Biochemist: The target is a STAS domain-containing protein from Acidihalobacter. Its largely helical site mixes greasy side chains with polar and charged ones. How does a nanobody cover the former without stranding the latter?

Target: MSAFLVRRDADGILHLQGELVARDLPGFLECLAAELQADVMGNITLDLAELDLLDATAVIGLLERLRGLADSGRTVVVRHAPQNLAHSLYRVGALSHPGLQLVEPREEEPYG

Starting nanobody: QVQLQESGGGLVQAGGSLTLSCAVSGLTFDYYDFGWFRQAPGKEREFVAAIHWSDGSTYYTDSVKGRFTISRDNAKNTVFLQMNSLKPEDTAVYYCAAWFFGFGLGPPRESDVDYWGQGTQVTVSS

The two are predicted to dock like this:
Amino acid sequence: MSAFLVRRDADGILHLQGELVARDLPGFLECLAAELQADVMGNITLDLAELDLLDATAVIGLLERLRGLADSGRTVVVRHAPQNLAHSLYRVGALSHPGLQLVEPREEEPYG
Amino acid sequence: QVQLQESGGGLVQAGGSLTLSCAVSGLTFDYYDFGWFRQAPGKEREFVAAIHWSDGSTYYTDSVKGRFTISRDNAKNTVFLQMNSLKPEDTAVYYCAAWFFGFGLGPPRESDVDYWGQGTQVTVSS
Repeated sequence: MSAFLVRRDADGILHLQGELVARDLPGFLECLAAELQADVMGNITLDLAELDLLDATAVIGLLERLRGLADSGRTVVVRHAPQNLAHSLYRVGALSHPGLQLVEPREEEPYG
Repeated sequence: QVQLQESGGGLVQAGGSLTLSCAVSGLTFDYYDFGWFRQAPGKEREFVAAIHWSDGSTYYTDSVKGRFTISRDNAKNTVFLQMNSLKPEDTAVYYCAAWFFGFGLGPPRESDVDYWGQGTQVTVSS
């Protein structure tokens, strides 16, 4: 059974689901890339409401992919980002890029 | 390969000062925070101070506020802990530590630390 799912809905929003650790990241990013090839001209809207990133490699890997998409000139809207991803994007200044936006990041209790 | 190497520990009289250094290699610093923990004999290792590598902001445990200062030198990839007004209660092995900053907003627990140095002994005599 797969640790993750990438699913496009009827509105074209990509729903990213699962509990990712470093081992899952390459396969996850391949699935994401395949879905993005289906619409190379459109804005990218990702919904992360059901996605949990469980180690640093998973968070960093997805963060870097998002920066790469924005750097390539696509507009990337990330909905319901888990707090560790949203915080990491803020800390590294990624949100200053006009092509990368957070919408309604998830409010989770801090670890300490 | 990640390495954290402490130096600067030693014996000092109460009221004295020491500077600890931690040379860091093998990390992409953008995603990590750095800090110091200490372990007194018979006690658990406790958080002392942290510095955010990306913006330089700092945090301290209450017992060292106003006496200890954490800082960094980006050109040398080195983190420092300036310890002033030392007390016998500060006697401990001091450990440099690094952790990914995405999993917590407060001071890290020991189990949250990804990389540890070997430790350097600080002994404050009365």

Structural biologist: All structures and outcomes here are computed, with scoring at the interface, rather than measured. Numbering is sequential along each chain. Every candidate mutates the reference, the best nanobody so far.

Biochemist: What happens with Tyr31→Thr, Phe101→Leu and Gly106→Ala?

Structural biologist: The candidate is far inferior by the score, with no reliable pose. In CDR1, Tyr31 covers target Ile60, Leu63 and Val92 and hydrogen-bonds to Glu64. In CDR3, Phe101 lies against target Ser88 and Arg91, while Gly106 makes no lasting contact. Smaller side chains may leave gaps where the rings sit.

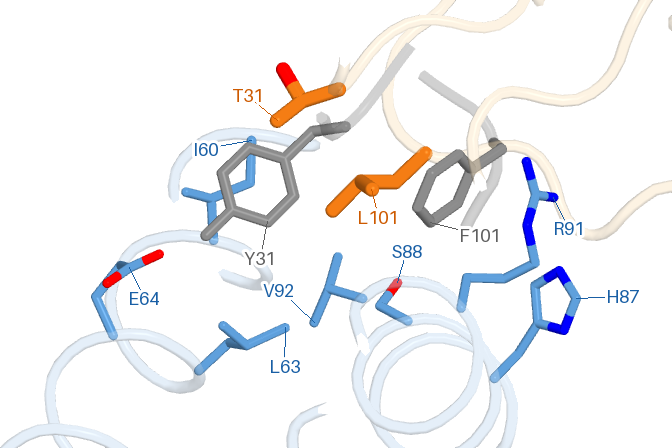
Tyr31→Thr and Phe101→Leu overlaid on the earlier pose near target Ile60, Glu64 and Arg91, with old side chains gray, new ones orange and target residues blue. Dashes in these pictures mark polar contacts in a single prediction; a bond that most other predictions lack is treated as absent in the text.

Biochemist: And Ser54→Asp, in CDR2?

Structural biologist: It is predicted to improve binding and becomes the reference. Serine's hydrogen bond to target Arg91 turns into a salt bridge. Binder Asp33 already pairs with that arginine, whose positive guanidinium can apparently accommodate a second carboxylate.

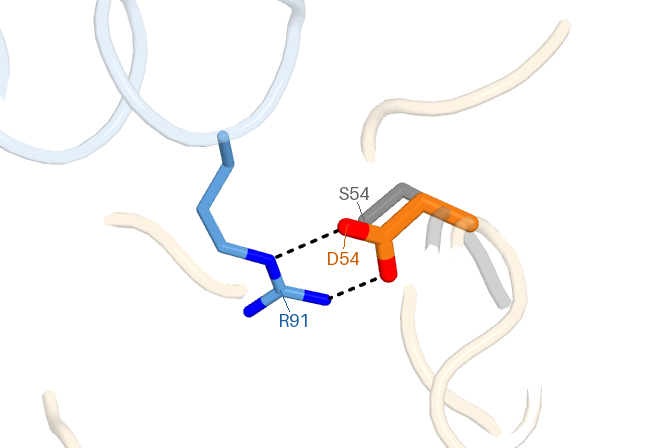
Ser54→Asp beside target Arg91.

Biochemist: What about Gly102→Asp with Phe103→Gln?

Structural biologist: Predicted binding is greatly impaired, and placement becomes uncertain. In the reference, Gly102 grazes target Asn84, His87 and Ser88, and Phe103 rests on target Leu54, Asp55 and Asn84. Aspartate may crowd the surface, or glutamine may replace the ring poorly.

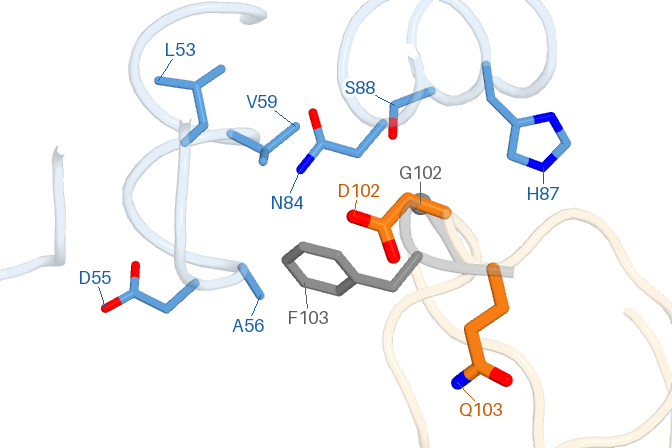
Gly102→Asp and Phe103→Gln overlaid on the earlier pose near target Asp55, Asn84 and His87.

Biochemist: How do Tyr31→Phe and Arg109→Ser fare?

Structural biologist: They are inferior by the score. Phe31 keeps the nonpolar contacts but lacks the hydroxyl that bonds to target Glu64, and binder Phe101 loses a backbone hydrogen bond to target His87. Either loss could matter. Neither residue at CDR3 position 109 touches the target consistently.

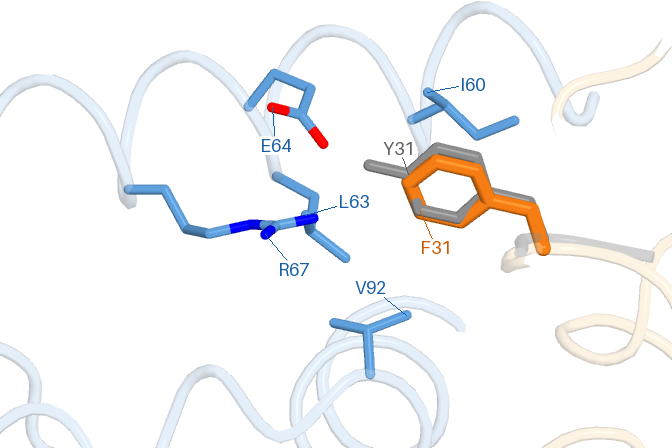
Tyr31→Phe near target Ile60, Leu63, Glu64 and Val92.

Biochemist: Suppose we take Tyr32→Val and Arg109→Lys?

Structural biologist: That is far inferior by the score, without a dependable pose. Tyr32, in CDR1, only brushes target Ala56 and Ile60, and Arg109 has no steady partner, so the contacts hardly explain it.

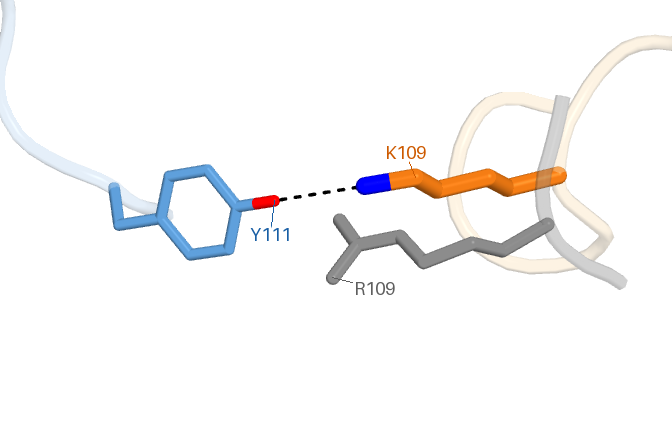
Arg109→Lys near target Tyr111.

Biochemist: And Asp54→Tyr with Leu105→Asn?

Structural biologist: They are predicted to impair binding severely, leaving the pose unresolved. Tyrosine cannot supply the salt bridge to target Arg91, a plausible cause. CDR3's Leu105 only skims target His87, but its replacement may contribute.

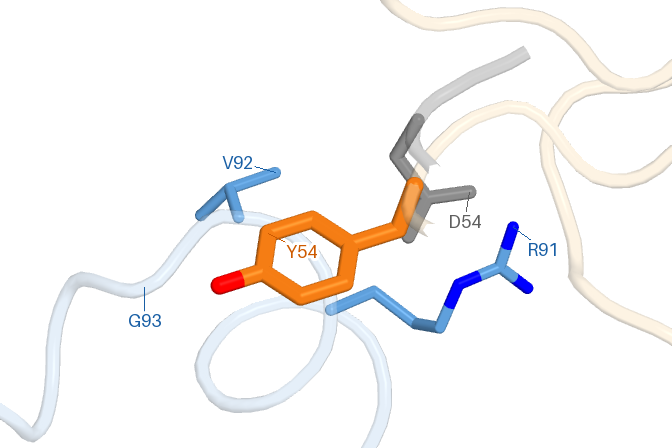
Asp54→Tyr overlaid on the earlier pose near target Arg91 and Val92.

Biochemist: What do Tyr31→Trp and His52→Tyr do?

Structural biologist: By the score they are much inferior, and no trustworthy pose emerges. Tyr31 sits among target Ile60, Leu63, Glu64 and Val92, and CDR2's His52 leans on target Arg91. Larger rings may not fit one or both places.

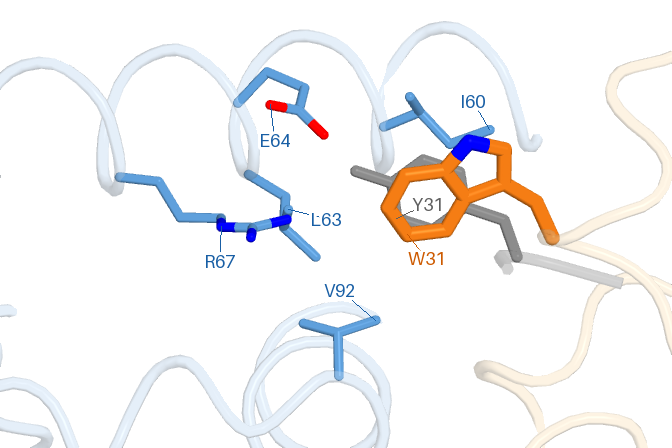
Tyr31→Trp near target Ile60, Leu63, Glu64 and Val92.

Biochemist: How about Phe101→Met alone?

Structural biologist: It is predicted to impair binding, and its pose is doubtful. Phe101 contacts target Ser88 and Arg91 while its backbone bonds to target His87. In this reference, a flexible chain may brace the loop less well than a rigid ring.

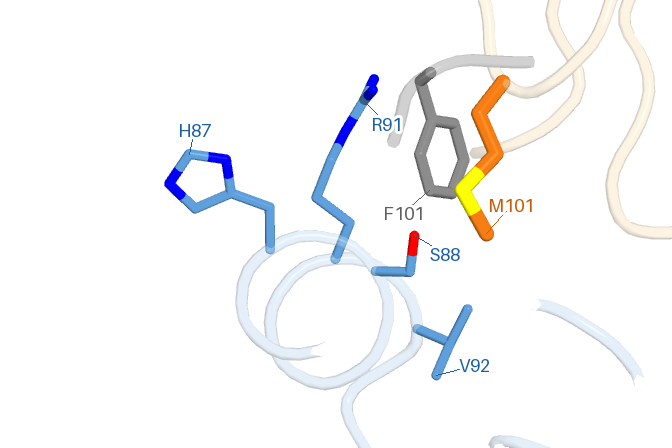
Phe101→Met near target His87, Ser88, Arg91 and Val92.

Biochemist: What follows from Tyr31→Asn, Asp33→Leu and Phe100→Leu?

Structural biologist: The candidate is far inferior by the score and cannot be placed reliably. It gives up Tyr31's ring, Asp33's charge opposite target Arg91, and the CDR3 ring covering target Ala56, Val59 and Ile60. Any of these could be costly.

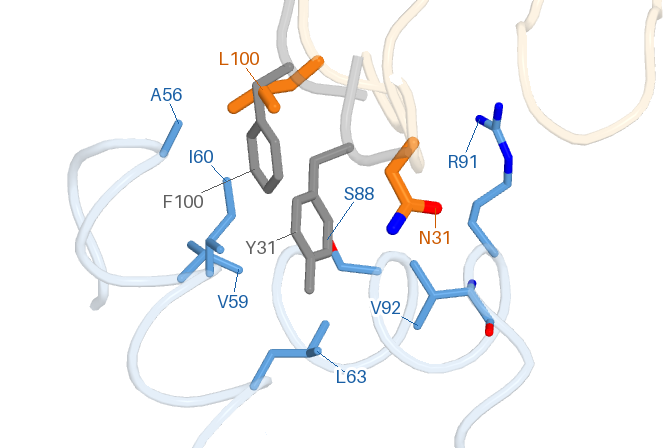
Tyr31→Asn and Phe100→Leu overlaid on the earlier pose near target Ala56, Val59, Ile60 and Leu63.

Biochemist: And Tyr31→Phe, Phe103→Asn and Gly104→Arg together?

Structural biologist: They are superior by the score and form the new reference. The pose shifts. Phe31 keeps only target Ile60, Asn103 leaves the old ring's partners to graze target His87, and Arg104 grazes it much as glycine does.

The gains lie elsewhere. Binder Phe101 reaches target Val92, binder Leu105 meets target Tyr90, and the backbone bond to target His87 passes from Phe101 to Gly102. This reseating of CDR3 probably outweighs the losses, though no single mutation can be credited.

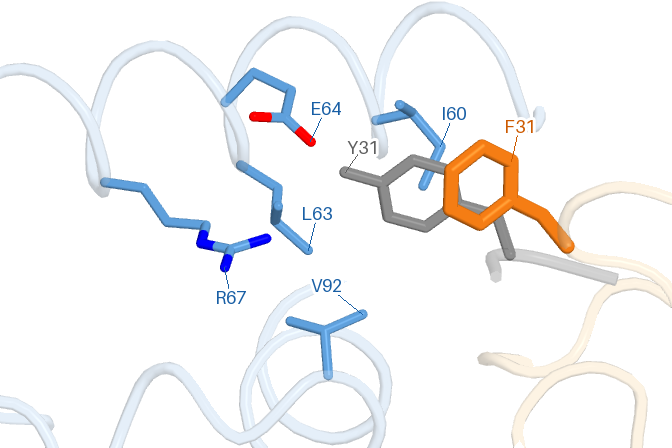
Tyr31→Phe near target Ile60, Leu63, Glu64 and Val92.

Biochemist: What about Phe31→Tyr, Asn103→Ser and Leu105→Pro?

Structural biologist: Predicted binding is impaired. Tyr31 regains its bond to target Glu64, but the pose moves, Ser103 has no stable contact, and binder Gly102 loses its bond to target His87. Leucine covers target His87, Tyr90 and Arg91, whereas proline merely brushes His87. The recovered bond apparently cannot offset a looser CDR3.

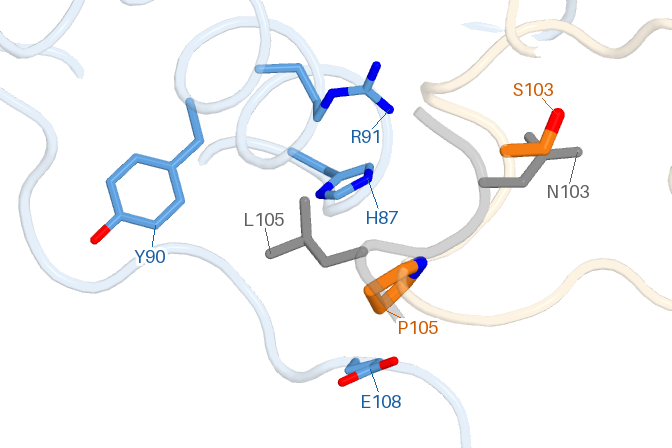
Leu105→Pro and Asn103→Ser near target His87, Tyr90 and Arg91.

Biochemist: And His52→Asn with Phe101→Met?

Structural biologist: This pair is predicted to improve binding and is carried forward. Asn52 touches target Arg91 more lightly than histidine does. Met101 loses target Ile60 but retains Ser88, Arg91 and Val92, including a backbone bond to Arg91. The contacts show no obvious gain. Since methionine alone is inferior in the earlier reference, its value may depend on the shifted pose or on Asn52.

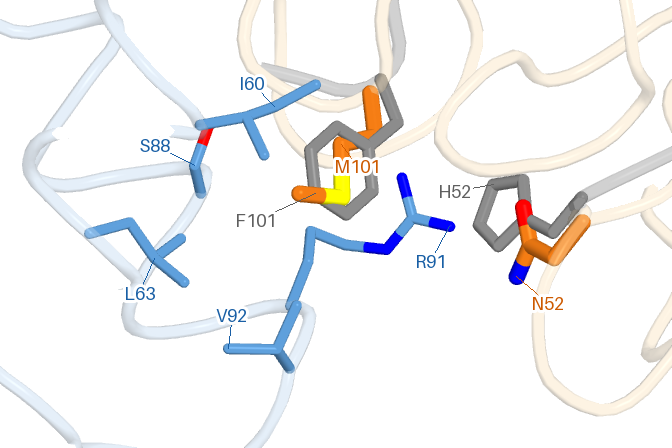
Phe101→Met and His52→Asn near target Ile60, Ser88, Arg91 and Val92.

Biochemist: How do Met101→Ile and Asn103→Thr compare?

Structural biologist: They are inferior by the score. Ile101 keeps only its packing against target Arg91, without the backbone bond, while Thr103 still skims target His87. Binder Phe31 and Trp53 pick up target Val92, but binder Tyr32 loses target Ala56. Isoleucine's shorter, branched shape may fit less well here.

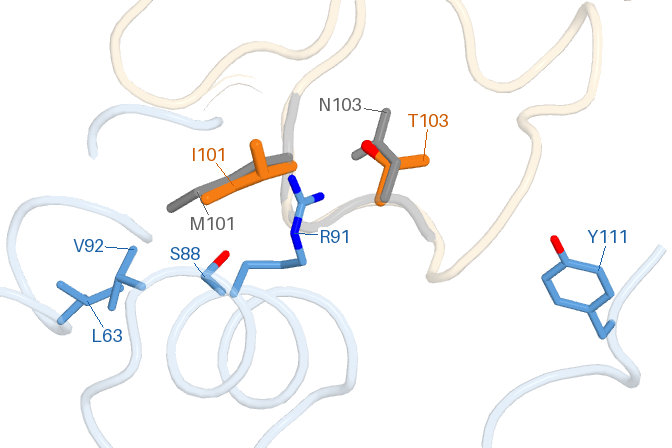
Met101→Ile and Asn103→Thr near target Ser88, Arg91 and Val92.

Biochemist: And Met101→Gln with Arg104→Lys?

Structural biologist: They greatly impair predicted binding, with no convincing pose. Glutamine approximates methionine's length but would put a polar amide near target Val92, where burial may be unfavorable. Arg104 only grazes target His87, though lysine could share the blame.

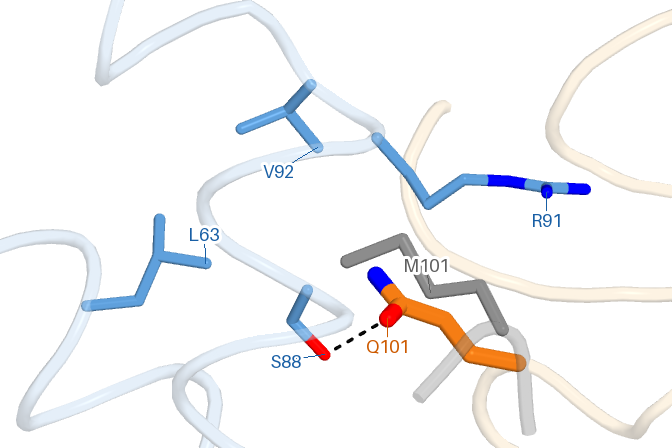
Met101→Gln near target Ser88, Arg91 and Val92.

Biochemist: What does Gly102→Phe do?

Structural biologist: Alone, it makes the candidate far inferior by the score and the pose unreliable. Gly102 bonds to target His87 through its backbone. That approach probably needs glycine's small size or flexibility, which also fits the earlier candidate carrying aspartate here.

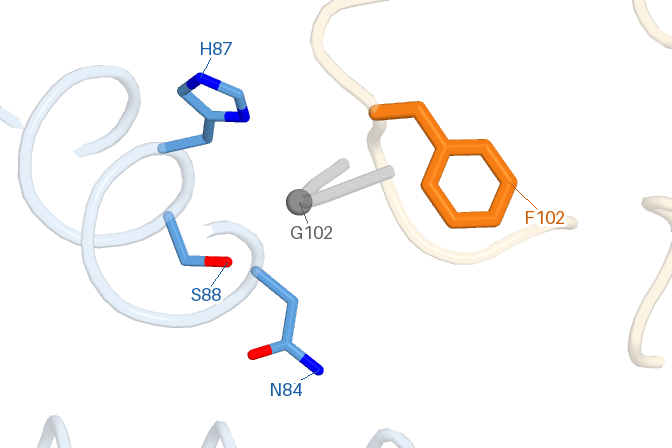
Gly102→Phe near target Asn84, His87 and Ser88.

Biochemist: What of Asp33→Glu, Asn52→Val and Leu105→Arg?

Structural biologist: They are predicted to impair binding sharply, and placement is uncertain. All three positions touch target Arg91. Glutamate's extra length may misalign the salt bridge, valine replaces a light polar contact, and arginine brings like charge where leucine packs. These effects cannot be separated.

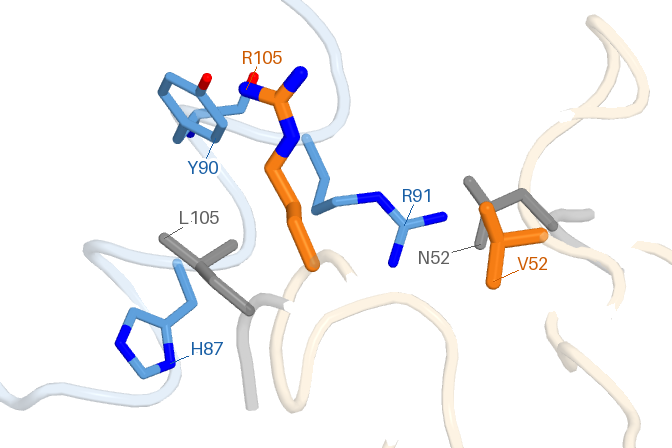
Leu105→Arg and Asn52→Val overlaid on the earlier pose near target His87, Tyr90 and Arg91.

Biochemist: Which design comes out best overall?

Structural biologist: The one carrying Tyr31→Phe, His52→Asn, Ser54→Asp, Phe101→Met, Phe103→Asn and Gly104→Arg. It is far superior to the start by the score, with a confidently predicted interface.

Final nanobody: QVQLQESGGGLVQAGGSLTLSCAVSGLTFDFYDFGWFRQAPGKEREFVAAINWDDGSTYYTDSVKGRFTISRDNAKNTVFLQMNSLKPEDTAVYYCAAWFMGNRLGPPRESDVDYWGQGTQVTVSS

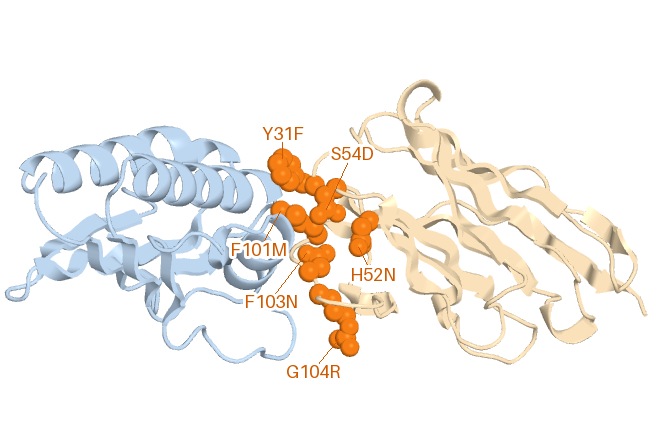
The final complex, with the target pale blue, the binder pale orange and side chains differing from the start as orange spheres.

Biochemist: So what does this target want?

Structural biologist: The predictions favor binder Asp33 and Asp54 as acidic partners for target Arg91, and aromatic rings at binder positions 31, 32 and 100 over the target's nonpolar Ala56, Val59 and Ile60.

In the shifted pose, they favor a long nonpolar side chain at binder position 101 against target Ser88, Arg91 and Val92, glycine at 102 bonding to target His87, and leucine at 105 against target His87, Tyr90 and Arg91. Binder Arg109 also pairs with target Glu108 in the final model.

They argue most directly against bulk at binder position 102. With less certainty, because the mutations come in groups, they disfavor removing either aspartate, putting a polar or β-branched residue at 101, and giving up CDR3 contacts to regain a hydrogen bond to target Glu64.